# Mutating a nanobody against a Pseudomonas type VI secretion protein

The target was a type VI secretion protein from Pseudomonas, possibly a single domain of it. The site was a largely helical surface with an adjoining loop.

Target sequence: MRHPFIFLLGALGPYIALADANHTDQARQTLKNYGLSQCLLAPFNEQSALRKDIALAAVAYSFMGKGMHTVLQNEDTLQVLHDPYNETRNHMSAAYAQTSAGSKYSDEKMVFHACLQVYNSEAFDRFIRAQDAYIVVD

Starting nanobody: EVQLVESGGGLVQPGGSLTLSCAASGFTDSSIAYAWYRQAPGKKRELVAGVITKDFTQYMDSVKGRFTISRDNAKNSVYLQMNSLRAEDTAVYYCAAKGLEDVDPRYWGQGTLVTVSS

A model of the two together, with the target as the first chain:
């Protein structure tokens, strides 16, 4: 009698942990996608249908329904105390510049390639994980 | 300069309805995303609903089916229709907006109080 209840509770535990991990992984991936969009938007500053599409996605990954991180503000003054999206944009900008300065394998800077290098880097992964404290808890 | 002006807050009984409005001016970007946030006493500000384009909307789970966000692009305005209001919907509601091509921070209105009580 007690043995079946113990197995039932044990079964629920792993599934609950996987759901929490899926939420965190989704939040991280969405913030990474925001980062990629910002990396592409900065050097591709000429107006185009492609640029507009990337800008739309950037807003979707941050400001709106795809955004899973909270912007921390002072409750009285509305001063922004921490914005994971601004921090991500700043990280991408700084990392992109370093790719340009240190690269010897490209004859000229290929924006899409350089942004993917940053996107796939271990440093960016560590940065994204550092934003976990700001993930919205459902 | 960018301005967001909310209106339509007030006192309403549980089960009642209210429509919030937000008029935006001063944007140089032709495409604007809008959202409604709310903050109850002692709680963090939370996203209630958002609209990026005519076909891209989102709602927090607790308001789905009760609240509807809509926009009028000609007037640069966004609306929040709130139906079946509950005591837990009591909060200051803030309009927020961002130009799609603007990397600057989100713009905020001053807020409008919604009180749901008998």

All structures and binding effects described here were computed, not measured. Residues are numbered sequentially along each chain, not by an antibody scheme. Each candidate was made from the incumbent, the best design so far.

## Gln58 to Leu, Leu100 to Asp, Arg106 to Gly

This variant showed reduced predicted binding to the target. The mutations lay in the binder's CDR2 and CDR3 loops, but neither this candidate nor the starting design could be placed reliably, so contacts could not explain the result. The starting design remained the incumbent.

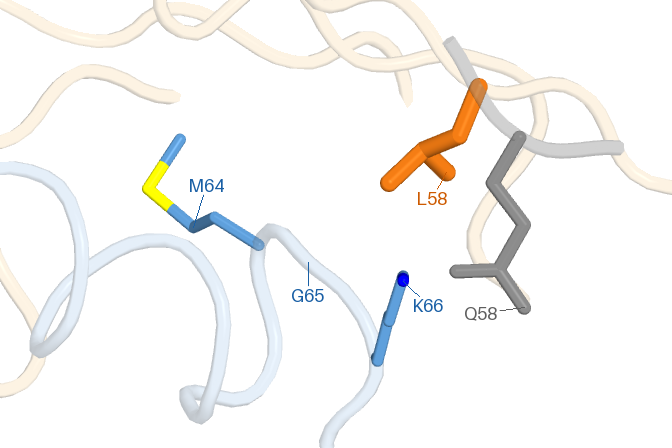
Gln58 to Leu near target Met64, Gly65 and Lys66, with the old side chain gray, the new one orange and target residues blue. The close-ups each come from a single predicted structure, whose polar contacts are dashed; the text counts only contacts that most of the models share.

## Ser31 to Asp, Ala33 to Val

The sequence containing these CDR1 mutations was predicted to bind more tightly, and became the incumbent. A defined pose emerged, in which Asp31 formed a salt bridge with target Lys52 and Val33 rested against target Val59. Both charge pairing and added nonpolar surface plausibly helped, though neither was tested alone.

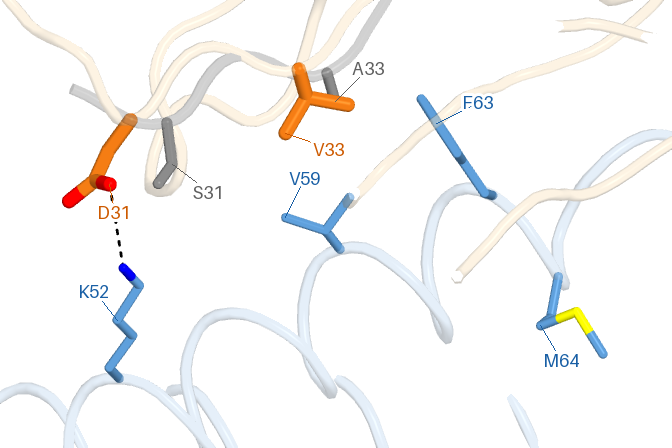
Ser31 to Asp and Ala33 to Val, with target Lys52, Val59 and Phe63.

## Asp31 to Ser, Gly50 to Met, Leu100 to Tyr

This candidate was predicted to be strongly affinity-lowering, and was discarded. It had no dependable pose. Ser31 lacked the charge that had paired with target Lys52, while Tyr100 replaced a leucine lying against target Lys52, Ala55 and Leu56. Met50 added bulk in CDR2, so any of the three could have been responsible.

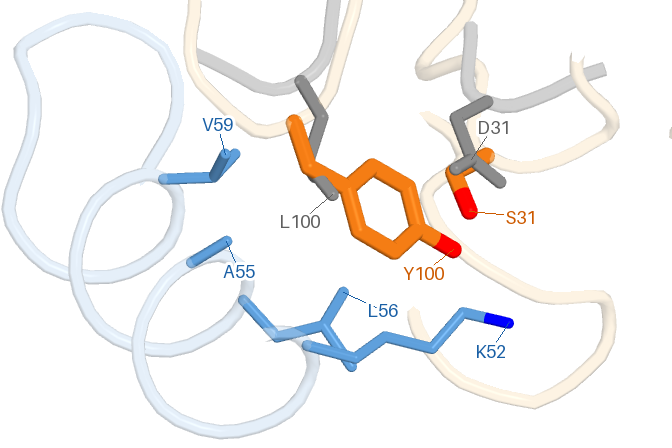
Leu100 to Tyr and Asp31 to Ser, with target Lys52, Ala55 and Leu56.

## Tyr59 to Glu

Against the target, this variant was computed to perform on par with the incumbent, which stayed. Neither side chain at this CDR2 position made lasting contact, which probably explains why the new charge mattered little.

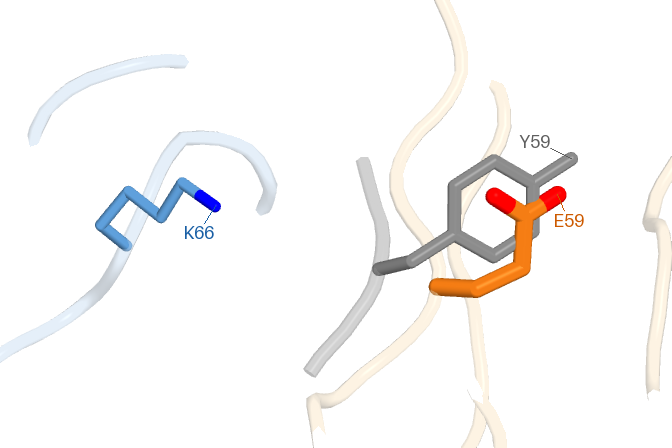
Tyr59 to Glu, with target Lys66.

## Asp31 to Asn, Leu100 to Glu, Val103 to Trp

With these mutations, the binder was expected to grip the target far worse, and was rejected. No reliable pose remained. Asn31 removed the charge facing target Lys52, Glu100 brought a charge to a largely nonpolar patch, and Trp103 enlarged a CDR3 residue that had only grazed target Tyr34, Asn86 and Arg89. Their separate costs were unknown.

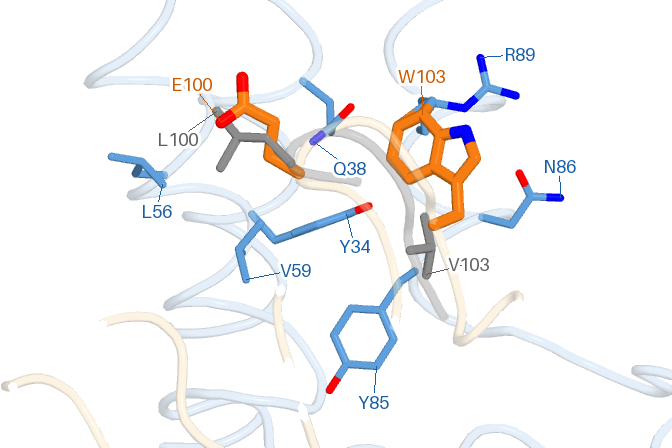
Val103 to Trp and Leu100 to Glu, with target Tyr34, Leu56, Asn86 and Arg89.

## Lys98 to Ile, Glu101 to Arg

These CDR3 mutations left predicted affinity about the same, and were not kept. Lys98 had brushed target Val59, whereas Ile98 lay against target Phe63. Position 101 traded its salt bridge with target Arg51 for a backbone hydrogen bond to that residue and contact with target Gln47. The pose shifted, adding contacts with target Met64 and Thr70 but losing others with Ala60 and Lys66, so gains and losses may have cancelled.

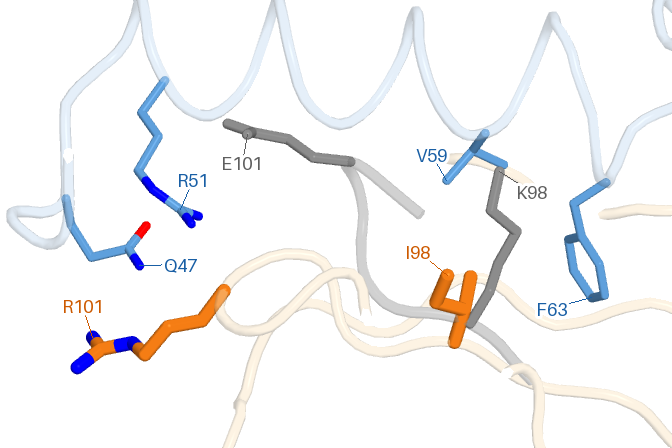
Glu101 to Arg and Lys98 to Ile, with the old binder laid onto the new pose beside target Gln47, Arg51, Val59 and Phe63.

## Gly50 to Leu, Phe56 to Leu

This CDR2 variant showed greatly reduced predicted binding, and was dropped. Its placement became uncertain. Phe56 had covered target Ala60, while Gly50 had made no steady contact. Losing the ring or crowding the space beside the glycine could each have hurt.

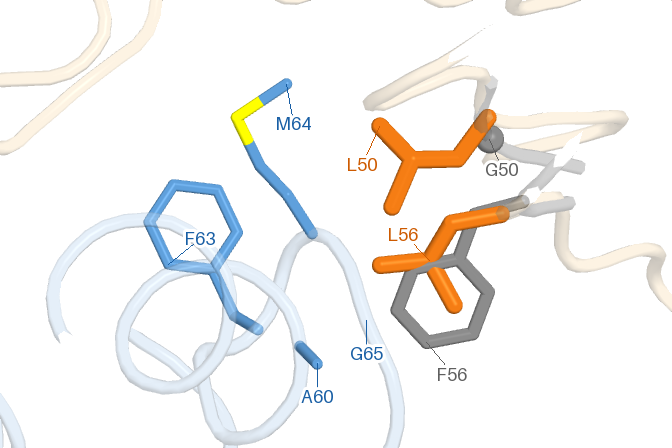
Gly50 to Leu and Phe56 to Leu, with target Ala60, Phe63 and Met64.

## Asp31 to Arg

The sequence containing Asp31 to Arg was predicted to bind more loosely, and was set aside. It lacked a settled pose. A positive side chain had replaced the partner of target Lys52, and this isolated change supported the inference that a negative charge suited the position.

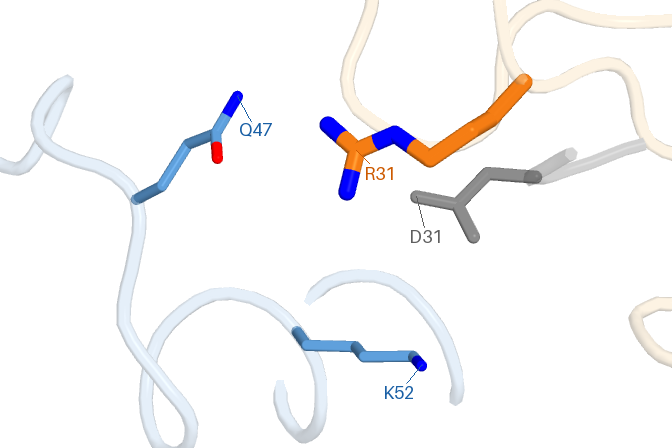
Asp31 to Arg, with target Gln47 and Lys52.

## Val51 to Met

This candidate was predicted to be affinity-preserving, and the incumbent stood. Neither valine nor methionine at this CDR2 position engaged the target steadily, consistent with the neutral result.

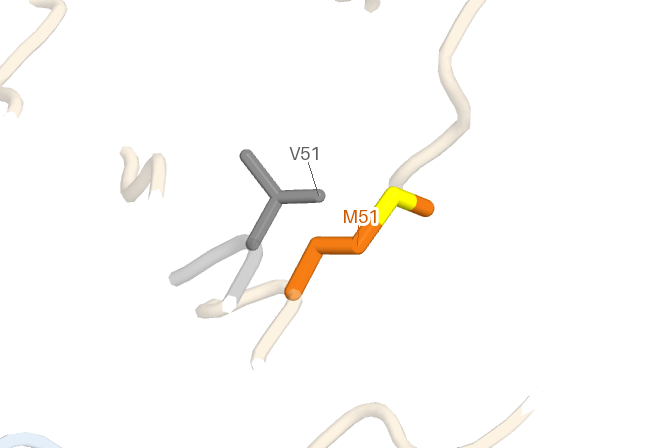
Val51 to Met, with no target residue close enough to draw.

## Tyr59 to Glu, Asp104 to Trp

In the predictions, this variant performed on par with the incumbent, and was not adopted. Glu59 again made no lasting contact. In CDR3, Asp104 had sat near the like charge of target Asp83; Trp104 hydrogen-bonded to that residue and packed against it and target Val71 and Tyr85. Binder Thr53, however, lost contact with target Leu56. A richer local interface did not guarantee an overall gain.

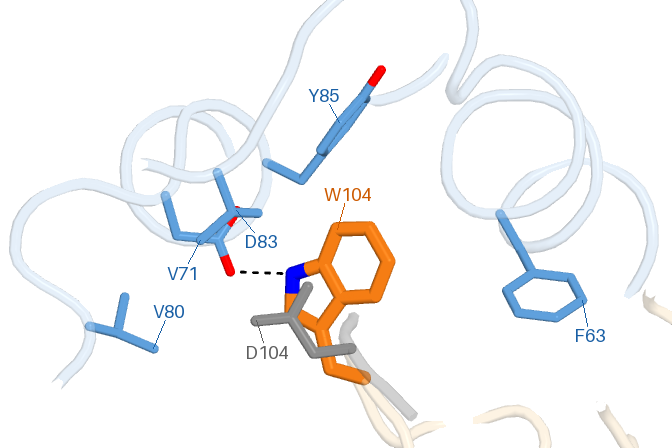
Asp104 to Trp, with target Val71, Asp83 and Tyr85.

## Gln58 to Glu, Leu100 to Tyr, Glu101 to Trp

With these mutations, the binder was expected to grip the target worse, and was discarded. It could not be positioned with confidence. Gln58 had touched target Lys66, Leu100 had fitted the patch around target Ala55, and Glu101 had paired with target Arg51. Changing all three obscured which mattered.

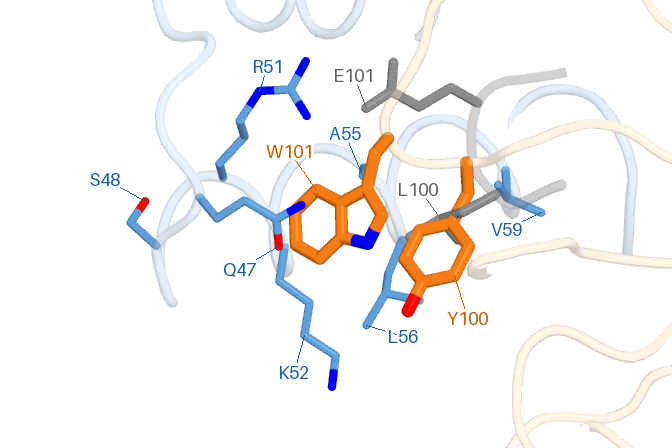
Leu100 to Tyr and Glu101 to Trp, with target Arg51, Lys52, Ala55 and Leu56.

## Ile32 to Val, Gln58 to Tyr, Lys98 to Ile

These mutations greatly boosted predicted affinity, and all were carried forward. Position 58 exchanged contact with target Lys66 for packing against target Phe63 and Met64. Ile98 settled onto target Val59 and Phe63, while position 32 in CDR1 still made no steady contact.

The pose shifted, bringing Asp31 against target Lys52 but breaking the salt bridge from Glu101 to target Arg51. Binder Ile52 and Thr53 also left target Val59 and Leu56, respectively. Better burial of the hydrophobic patch probably outweighed these losses, though no single mutation could be credited.

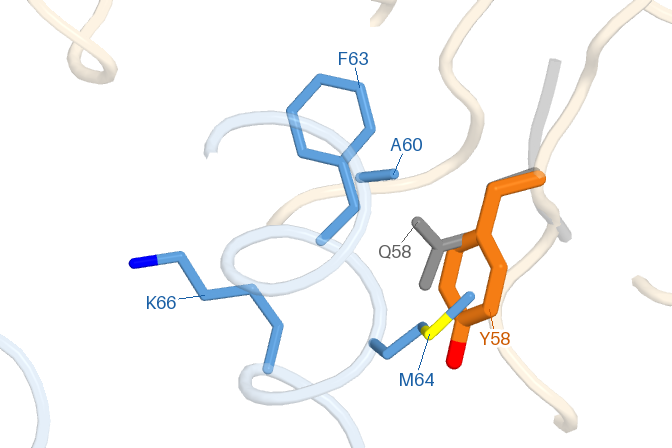
Gln58 to Tyr, with target Phe63, Met64 and Lys66.

## Gly50 to Ser, Tyr58 to Leu, Leu100 to Val

This variant showed much weaker predicted binding than the new incumbent, and was rejected. Ser50 pressed on target Phe63, which glycine had only skimmed, but Leu58 lost that ring and kept only target Met64. The shorter Val100 reached only target Ala55, and Ile98 left target Val59. Thinner hydrophobic coverage was a likely cause.

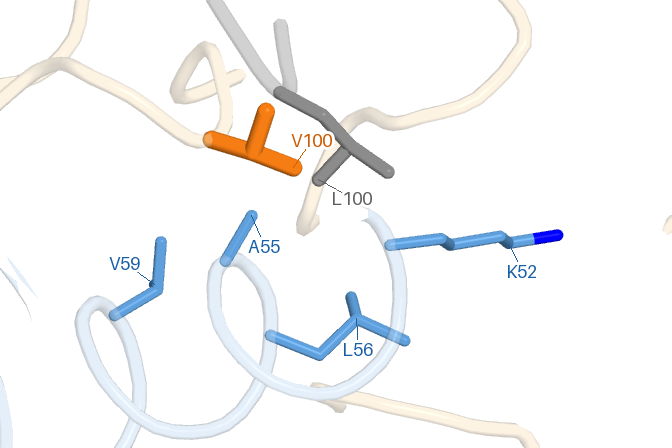
Leu100 to Val, with target Lys52, Ala55 and Leu56.

## Gly99 to Thr

The sequence containing Gly99 to Thr was predicted to bind far more tightly, and became the incumbent. Neither residue steadily touched the target, although binder Val103 gained contact with target Ser62. Contacts alone hardly explained so large a gain; replacing a flexible glycine may have steadied CDR3.

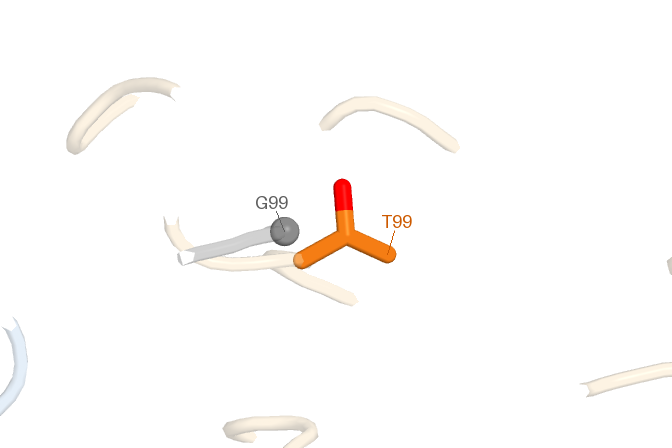
Gly99 to Thr, with no target residue near enough to show.

## Asp31 to Glu, Gly50 to Phe

This candidate was predicted to be sharply affinity-lowering, and was dropped. No trustworthy pose was found. Glu31 kept the charge suited to target Lys52 but lengthened the side chain, while Phe50 put a large ring where glycine had grazed target Phe63. Crowding was plausible but unproven.

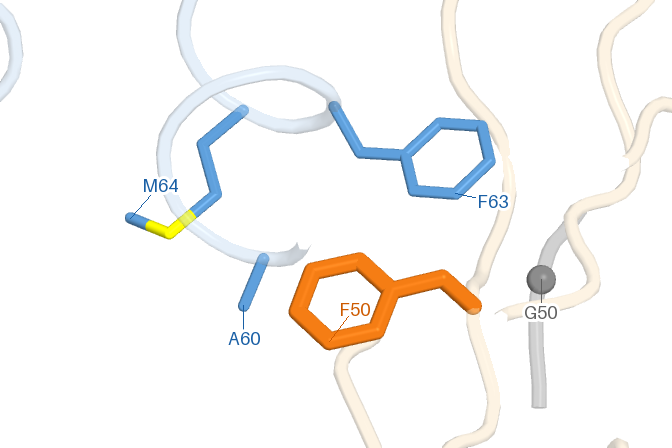
Gly50 to Phe, with target Ala60, Phe63 and Met64.

## Gly50 to Ser, Tyr58 to Arg

This variant was computed to perform far worse than the incumbent, which stayed. In a shifted pose, Ser50 and Arg58 hydrogen-bonded to the backbone of target Met64 and Gly65, respectively. The tyrosine's packing disappeared, Val33 left target Phe63, and framework residues Lys44 and Leu47 lost target Gln73 and Lys66. The new hydrogen bonds, and some packing gained elsewhere, apparently could not compensate.

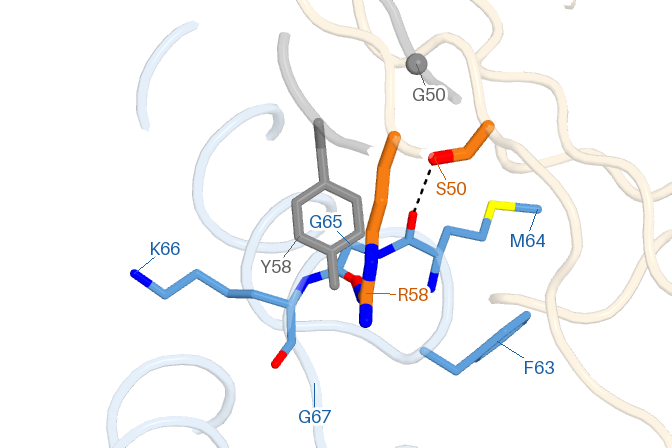
Tyr58 to Arg and Gly50 to Ser, with target Phe63, Met64 and Gly65.

## Leu100 to Ile, Val103 to Tyr

With these mutations, the binder was expected to grip far worse, and was set aside. Ile100 touched target Lys52 and Ala55 but missed Leu56. Val103 had nestled among target Tyr34, Ala58, Val59 and Ser62, whereas Tyr103 reached only target Leu41, suggesting that the ring was too large for that niche.

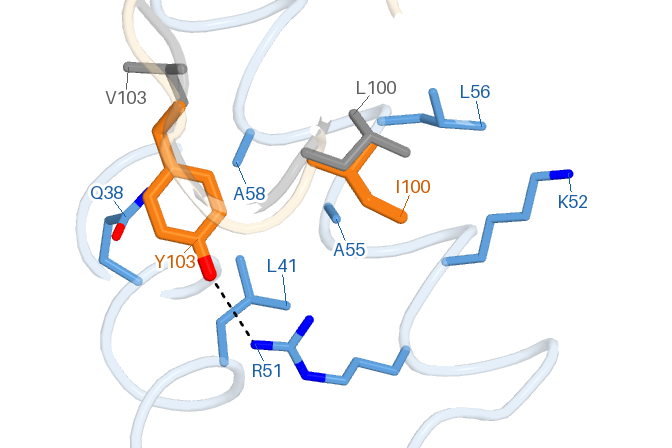
Val103 to Tyr and Leu100 to Ile, with target Leu41, Ala55, Leu56 and Ala58.

## Tyr58 to Trp, Leu100 to Asn

These mutations severely compromised predicted affinity, and were not kept. Trp58 retained target Phe63 and Met64 and added Lys66. Asn100 gave up target Ala55 and Leu56 for a hydrogen bond to target Gln47, making it the likelier, though unconfirmed, source of the loss.

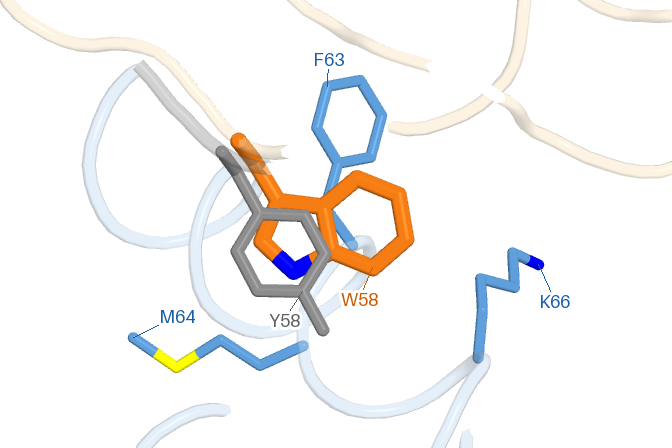
Tyr58 to Trp, with target Phe63, Met64 and Lys66.

## The resulting design and its interface

The best design was the Gly99 to Thr candidate, which also carried Ser31 to Asp, Ile32 to Val, Ala33 to Val, Gln58 to Tyr and Lys98 to Ile. It was predicted to bind far better than the start, with a confidently modelled interface.

Final sequence: EVQLVESGGGLVQPGGSLTLSCAASGFTDSDVVYAWYRQAPGKKRELVAGVITKDFTYYMDSVKGRFTISRDNAKNSVYLQMNSLRAEDTAVYYCAAITLEDVDPRYWGQGTLVTVSS

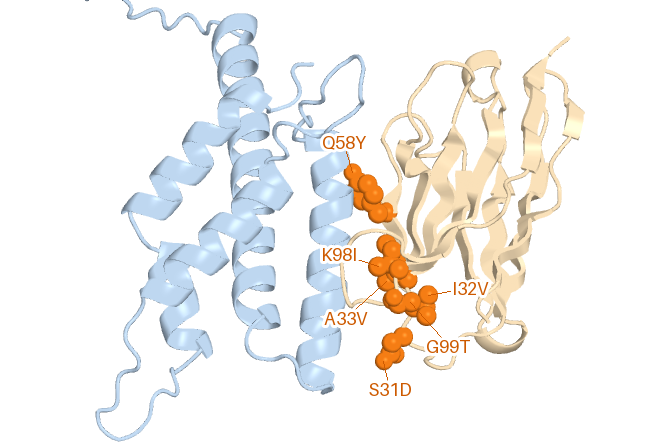
The final complex, with the target pale blue, the binder pale orange and side chains that differ from the start as orange spheres.

The predictions favored hydrophobic coverage of target Val59, Ala60, Phe63 and Met64, supplied by the binder's aliphatic Val33, Ile52 and Ile98 and aromatic Phe56 and Tyr58. Around this core they favored Asp31 opposite target Lys52, Leu100 on target Ala55 and Leu56, a compact Val103, and threonine over glycine at 99. From the framework, Leu47 and Met60 lay against target Lys66, and Lys44 hydrogen-bonded to target Gln73.

The predictions argued against a positive charge at binder position 31 and against trading nonpolar packing for hydrogen bonds. Every candidate replacing binder Gly50 or Leu100 also fared worse, always alongside other mutations, so the cautious choice was to keep both.